Interviewer: A leucine on a short helix, next to a phenylalanine, marks this site on the HNH endonuclease from Devosia.

The target is: MASANGDGFGDNPQGGFATGASLDVYEAIYRLVMTAYGYRCALTGEQFAPDTGLVHPHLEVVAIRPREAGGPLAIDNYLALEEHAARAFRFGHFVVEDDYRVVIRNPGAFHAGLRPHADGRLLVPAEQLFRPNPAYLAFHRAMPPGT

The starting minibinder is: MKFEIEWTSEEDGKTYKHTLIIEEEKPGRYKLVYVIENENGKKRTLRIIFDVKKENERFALQLFLLMMYVGVDLDDAIKLLEEEDVKIIEVVEE

This is the structural model for those sequences.
Amino acid sequence: MASANGDGFGDNPQGGFATGASLDVYEAIYRLVMTAYGYRCALTGEQFAPDTGLVHPHLEVVAIRPREAGGPLAIDNYLALEEHAARAFRFGHFVVEDDYRVVIRNPGAFHAGLRPHADGRLLVPAEQLFRPNPAYLAFHRAMPPGT
Amino acid sequence: MKFEIEWTSEEDGKTYKHTLIIEEEKPGRYKLVYVIENENGKKRTLRIIFDVKKENERFALQLFLLMMYVGVDLDDAIKLLEEEDVKIIEVVEE
Repeated sequence: MASANGDGFGDNPQGGFATGASLDVYEAIYRLVMTAYGYRCALTGEQFAPDTGLVHPHLEVVAIRPREAGGPLAIDNYLALEEHAARAFRFGHFVVEDDYRVVIRNPGAFHAGLRPHADGRLLVPAEQLFRPNPAYLAFHRAMPPGT
Repeated sequence: MKFEIEWTSEEDGKTYKHTLIIEEEKPGRYKLVYVIENENGKKRTLRIIFDVKKENERFALQLFLLMMYVGVDLDDAIKLLEEEDVKIIEVVEE
């Protein structure tokens, strides 16, 4: 048991070892990224209601540089994307430049209902710290198509 | 603009409220305030300054958010910040 005490903090005011309430890293990344993006798809601008579950059925958190390629568990390495945009991004059918301009490489592969935002740019978090990191965007642009 | 997230955790039948606020004070300098409150209203507050022009501090800030959300021990998280030379302004109990 973590070092919780009668008032919830144990004898050590800074807590004890293993005081965690959740070990689901995906849930944590999802909530943090969605908080940063305001539960809005970065490609389309569509606003989703906050979801009490792990994953909103139609709004996904998508790694820019995949974990298996060395991408970190950091908000600036993730996008909030609706399901069709998420698929398109994972397959490289669109990429994002360092200034967040969206470049569509394979428009015929887009789901028919997918409507990128009219200004041609990714809708990024208001807080600059959490905006997509250019290094990860560059990695994604360099990935082989369809992987 | 502020990044703010609140959540509740439970450990051994006790409930904790967590608040984490991040605000850019000036370009590249971020202030993080983390508050954990037990059922009796007793609080611990940690205030930290990050210089995100330094890659290690930019990463440490984002890792700290993740660690606190998933419930990593606060002492362990503080130790990681100190290993990255992150400036901790204060730790307060009320």

How should we read the substitutions?

Designer: All structures and outcomes here are computed predictions, plausible but unverified by measurement. Each design is compared with its parent, the best design so far, and substitutions are always in the binder.

Interviewer: What does V70A do in the first helix?

Designer: Predicted affinity decreases. Valine skims the target around Asp24, Val25 and Ala28, while alanine settles against Val25 in a shifted pose. The larger side chain may help seat the helix.

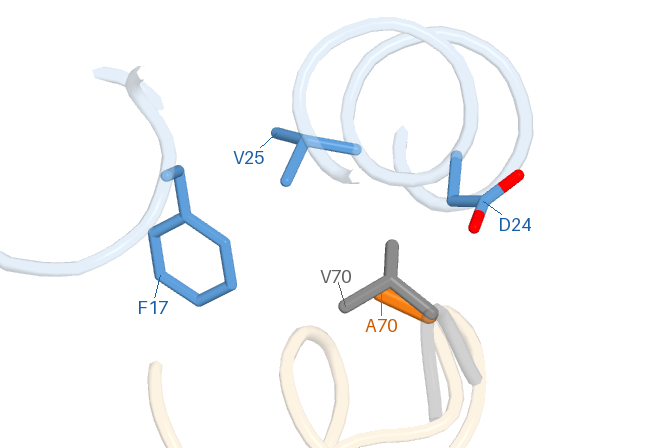
V70A near target Phe17, Asp24 and Val25, with the old binder overlaid on the new pose (old side chain gray, new orange, target blue). These views use one predicted model apiece and draw its polar contacts as dashes; the text counts only contacts that most of the models share.

Interviewer: And E24L with E93K, both on strands?

Designer: They are predicted to weaken binding greatly. Binder Glu24 lies near the target's like-charged Glu127, and Glu93 grazes target Gln14; neither replacement holds a contact. Removing a repulsion should help, so the contacts don't explain this loss.

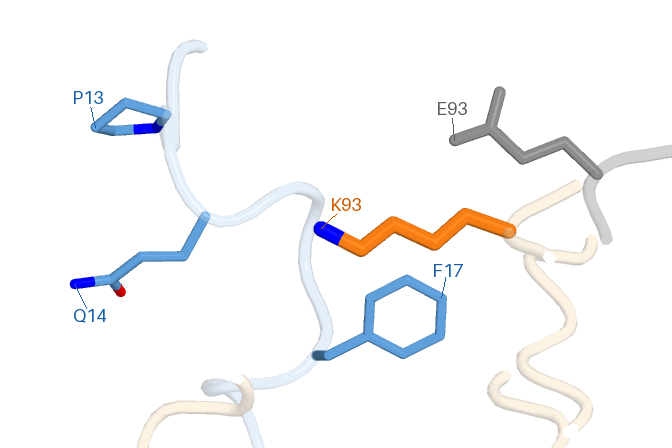
E93K with target Pro13, Gln14 and Phe17.

Interviewer: What about E4R with L66Y?

Designer: Predicted affinity falls steeply, and no reliable pose emerges. Binder Glu4 only brushes target Thr35, but the helical Leu66 nestles against target Val25, Ile29 and Leu73. Tyrosine may be too bulky for that hydrophobic patch, though its effect isn't isolated.

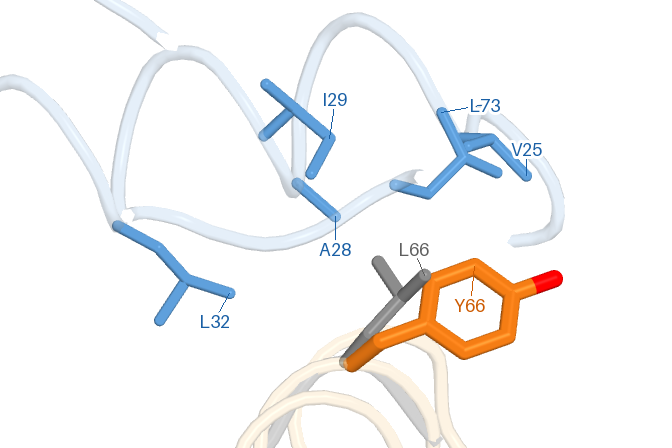
L66Y overlaid on the earlier pose, among target Val25, Ile29, Leu32 and Leu73.

Interviewer: How do L61Q and L65A fare in the same helix?

Designer: The pair is predicted to be very harmful, leaving the pose uncertain. In the parent, Leu61 meets target Leu129, and Leu65 covers target Leu32 and Phe130. Making one polar and shortening the other probably strips away hydrophobic packing.

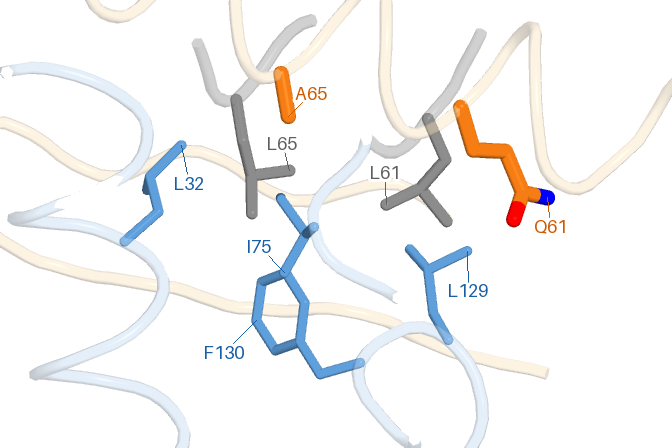
L61Q and L65A with target Leu32, Ile75, Leu129 and Phe130.

Interviewer: What happens with R44L and R58N?

Designer: Predicted affinity drops sharply, with no dependable pose. The binder's Arg44, on a strand, lies along target Phe9, Pro13 and Gln14 and hydrogen-bonds to that loop's backbone. Its helical Arg58 forms a salt bridge with target Asp76 and bonds to Leu129's backbone. The replacements lack arginine's reach and charge, and either could be responsible.

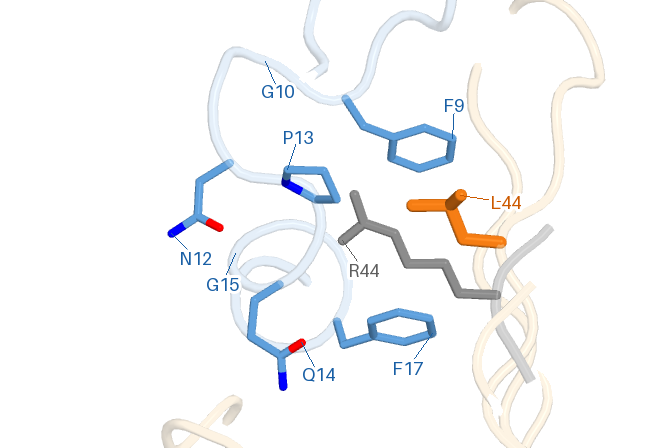
R44L with target Phe9, Asn12, Pro13 and Gln14.

Interviewer: And K42D, on the fourth strand?

Designer: Predicted affinity increases, and this design becomes the parent. Lysine and aspartate both merely graze target Asp7 and Phe9, so the contacts offer no clear reason.

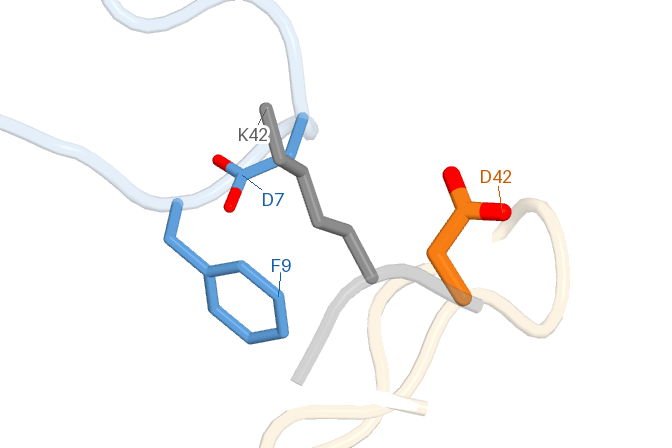
K42D with target Asp7 and Phe9.

Interviewer: What do E11F and D73P do to that parent?

Designer: They are predicted to be harmless, but bring no gain and aren't kept. Binder Glu11, on the first strand, hardly reaches target Asn12, whereas phenylalanine rests on Asn12, Pro13 and Gly15. The proline, in a binder loop, just reaches target Gln14. Extra contact need not improve predicted binding.

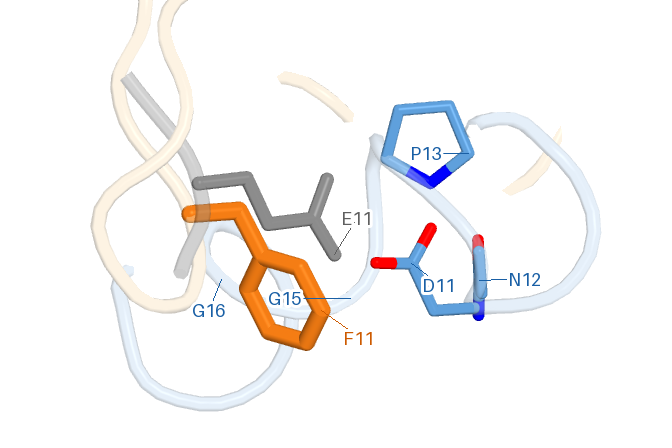
E11F with target Asn12, Pro13 and Gly15.

Interviewer: How about Y30F with V72A?

Designer: This design is predicted to weaken binding. Either ring at strand position 30 leans on target Leu129, but trimming the binder's loop residue Val72 gives up target Phe17. That lost hydrophobic contact may be the cause, although the missing hydroxyl could also matter.

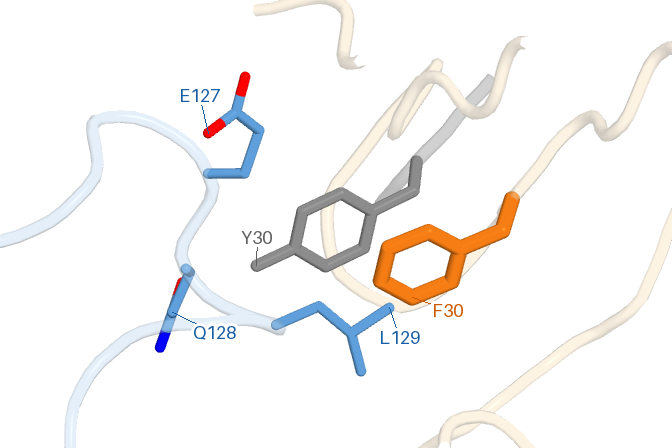
Y30F with target Glu127, Gln128 and Leu129.

Interviewer: What follows from L61M and Q62R?

Designer: A large decrease in predicted affinity, and no trustworthy pose. The parent's Gln62 fits against target Ala74, Ile75 and Asp76, bonding to the backbones of Ile75 and Leu129. Arginine may be too long for that arrangement, while methionine may disturb binder Leu61's fit against Leu129.

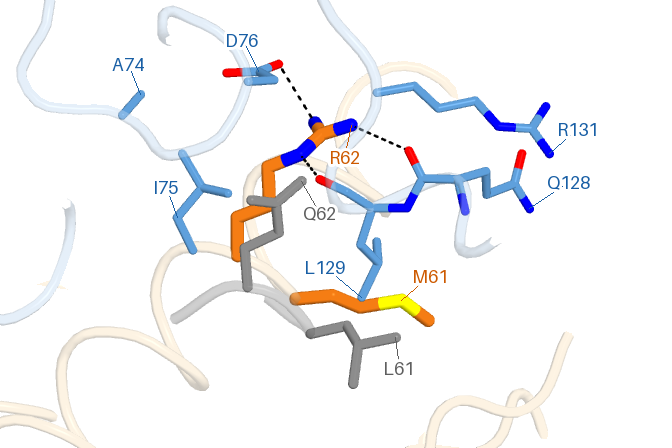
L61M and Q62R with target Ala74, Ile75, Asp76 and Leu129.

Interviewer: And I5S, on the first strand?

Designer: It is predicted to be very harmful. Isoleucine lies against Arg31, Leu32 and Thr35 on a target helix. Serine holds none of them, and the binder shifts, suggesting that this position needs a sizeable nonpolar side chain.

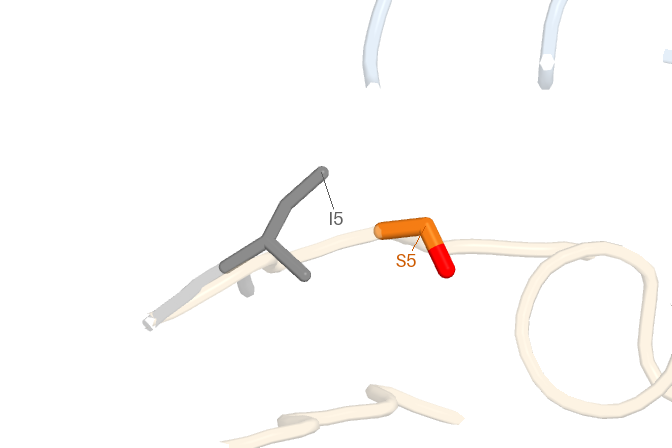
I5S, with the old binder overlaid on the new pose and no target residue near enough to draw.

Interviewer: What about L66I with Y69V?

Designer: Together they are predicted to strengthen binding, and both carry forward. Binder Leu66 touches target Ala28, Ile29, Leu32 and Leu73; isoleucine touches Ile29 and Ile75. Binder Tyr69 hydrogen-bonds to target Glu27 and Arg31; valine gives up those bonds and sits on Ala28 and Leu32. Binder Leu65 also gains target Ile75. Compact hydrophobic residues may let the helix fit more closely, but neither substitution can be credited alone.

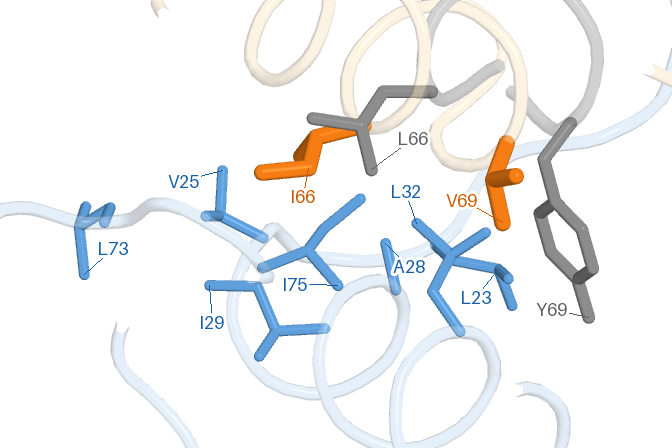
L66I and Y69V with target Ala28, Ile29, Leu32 and Ile75.

Interviewer: How does E11V with L65A compare?

Designer: Predicted affinity decreases. Binder Leu65 covers target Ile75 and Phe130, whereas alanine meets only Leu32 in a shifted pose. Valine at 11 replaces glancing contacts with packing on target Asp11 and Pro13. Both designs containing L65A lose ground, which implicates the leucine without isolating it.

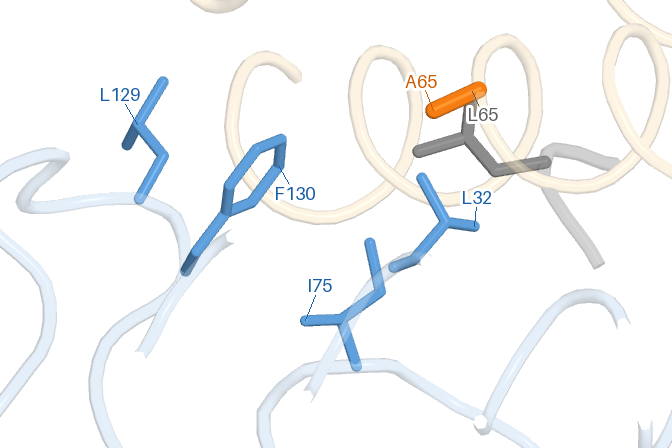
L65A with target Leu32, Ile75, Leu129 and Phe130.

Interviewer: And N40V with Q62T?

Designer: They are predicted to weaken binding substantially. Binder loop position 40 has no stable contact either way. At 62, threonine keeps the backbone bond to target Ile75 but loses glutamine's bonds to Asp76 and Leu129. Binder Arg58's salt bridge also disappears. Glutamine's length and amide probably suit this spot better than either threonine or arginine.

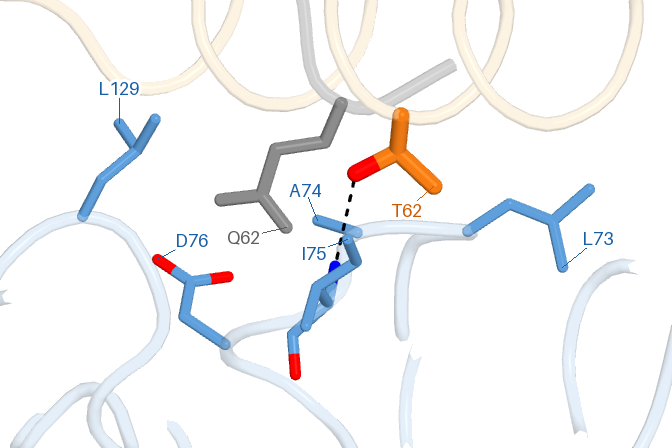
Q62T with target Ala74, Ile75, Asp76 and Leu129.

Interviewer: What does D73P do alone?

Designer: Predicted affinity is essentially unchanged, so the parent stays. In this binder loop, aspartate skims target Asn12 and Ala18, and proline skims Gln14 and Ala18, apparently trading one marginal contact for another.

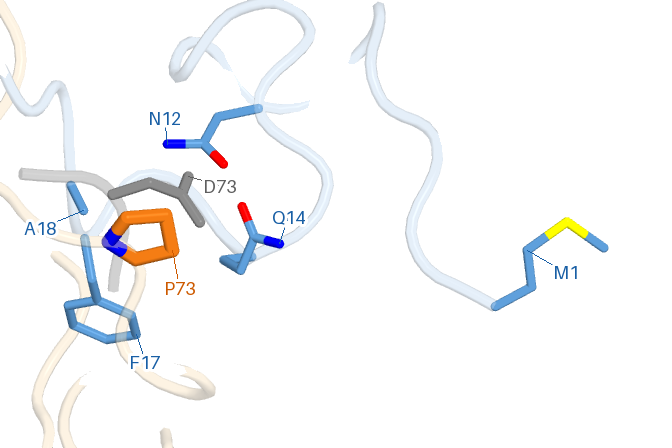
D73P with target Asn12, Gln14, Phe17 and Ala18.

Interviewer: And E11P?

Designer: It is predicted to be harmless, with no advantage to retain. Glutamate brushes the target loop around Gly20, and proline rests on that glycine. This binder position seems tolerant.

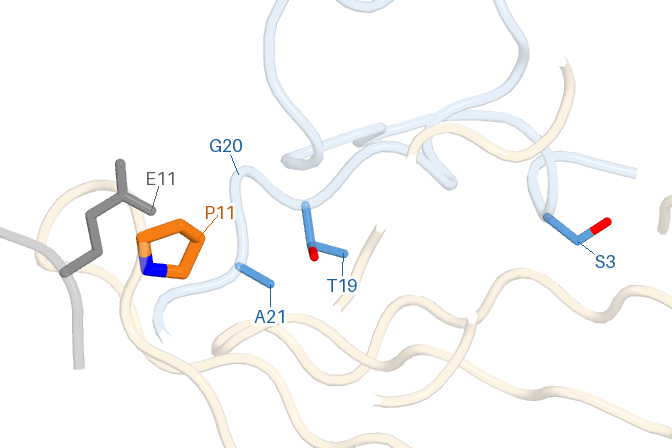
E11P with target Ser3, Thr19, Gly20 and Ala21.

Interviewer: What about S9V and L46V, both on strands?

Designer: Predicted affinity holds level, and neither is kept. Binder Ser9 grazes target Gly20 and binder Leu46 rests on target Phe17, while neither valine keeps a steady contact. Those contacts appear dispensable here.

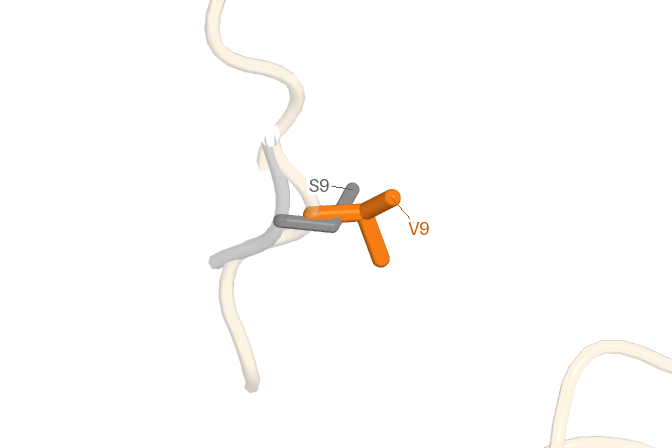
S9V, with the old binder overlaid on the new pose and no target residue within drawing range.

Interviewer: How does E84K fare, in the second helix?

Designer: The charge reversal is predicted to be harmless, and the parent remains. Neither side chain engages the target, which probably explains the indifference.

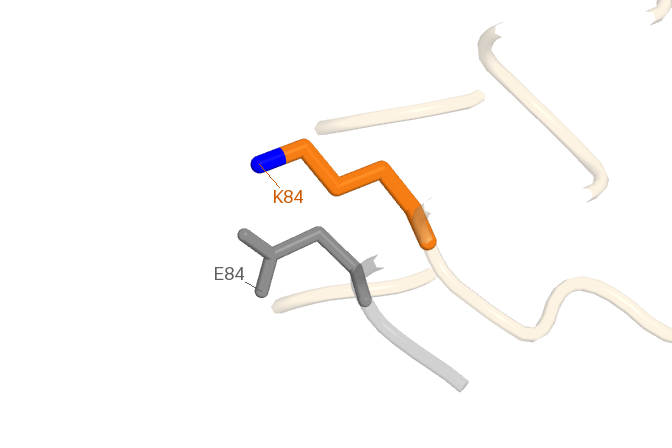
E84K, with no target residue close enough to show.

Interviewer: And I5M with Y30V?

Designer: The pair is predicted to be helpful, and both are kept. Methionine retains isoleucine's contacts with target Arg31, Leu32 and Thr35, and valine retains tyrosine's with Leu129. Binder Glu24 gains packing on target Glu127 and Gln128 and a bond to the latter's backbone, although binder Arg58 loses its salt bridge. Removing the ring may let the sheet approach more closely, but the two effects can't be separated.

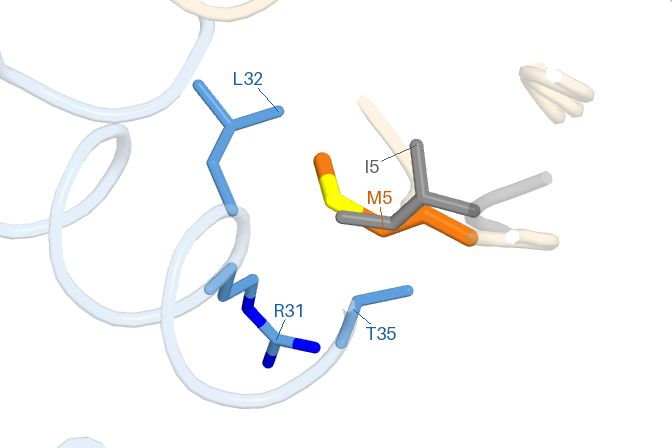
I5M with target Arg31, Leu32 and Thr35.

Interviewer: Which design is best overall?

Designer: The one combining I5M, Y30V, K42D, L66I and Y69V. Its predicted affinity is far above the starting design's, and its interface is modelled with confidence.

Its sequence is: MKFEMEWTSEEDGKTYKHTLIIEEEKPGRVKLVYVIENENGDKRTLRIIFDVKKENERFALQLFLIMMVVGVDLDDAIKLLEEEDVKIIEVVEE

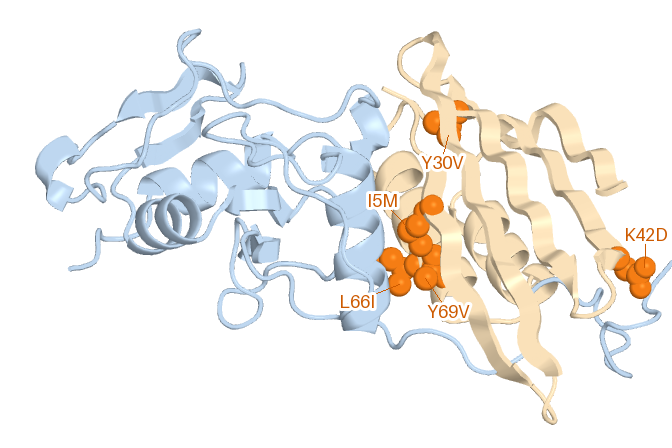
The final complex, with the target pale blue, the binder pale orange and the substituted side chains as orange spheres.

Interviewer: What does this target want from a binder?

Designer: The predictions favor a hydrophobic helix face, with leucines at binder positions 61 and 65 and compact, branched residues at 66 and 69, covering target Ala28, Ile29, Leu32, Ile75, Leu129 and Phe130. Within that face, binder Gln62 supplies hydrogen bonds to target Ile75 and Asp76, and valine is preferred to alanine at 70.

On the binder's sheet, they favor a substantial nonpolar residue at 5, which joins Phe3 against target Leu32 and Thr35, while valine suffices at 30. Binder Arg44 stays against target Phe9 and Phe17, and aspartate is preferred to lysine at 42 for unclear reasons.

They argue against shrinking binder positions 5 and 70. Less certainly, because the substitutions come in pairs, they also disfavor alanine at 65, tyrosine at 66, and replacing Glu24, Arg44, Arg58, Leu61 or Gln62.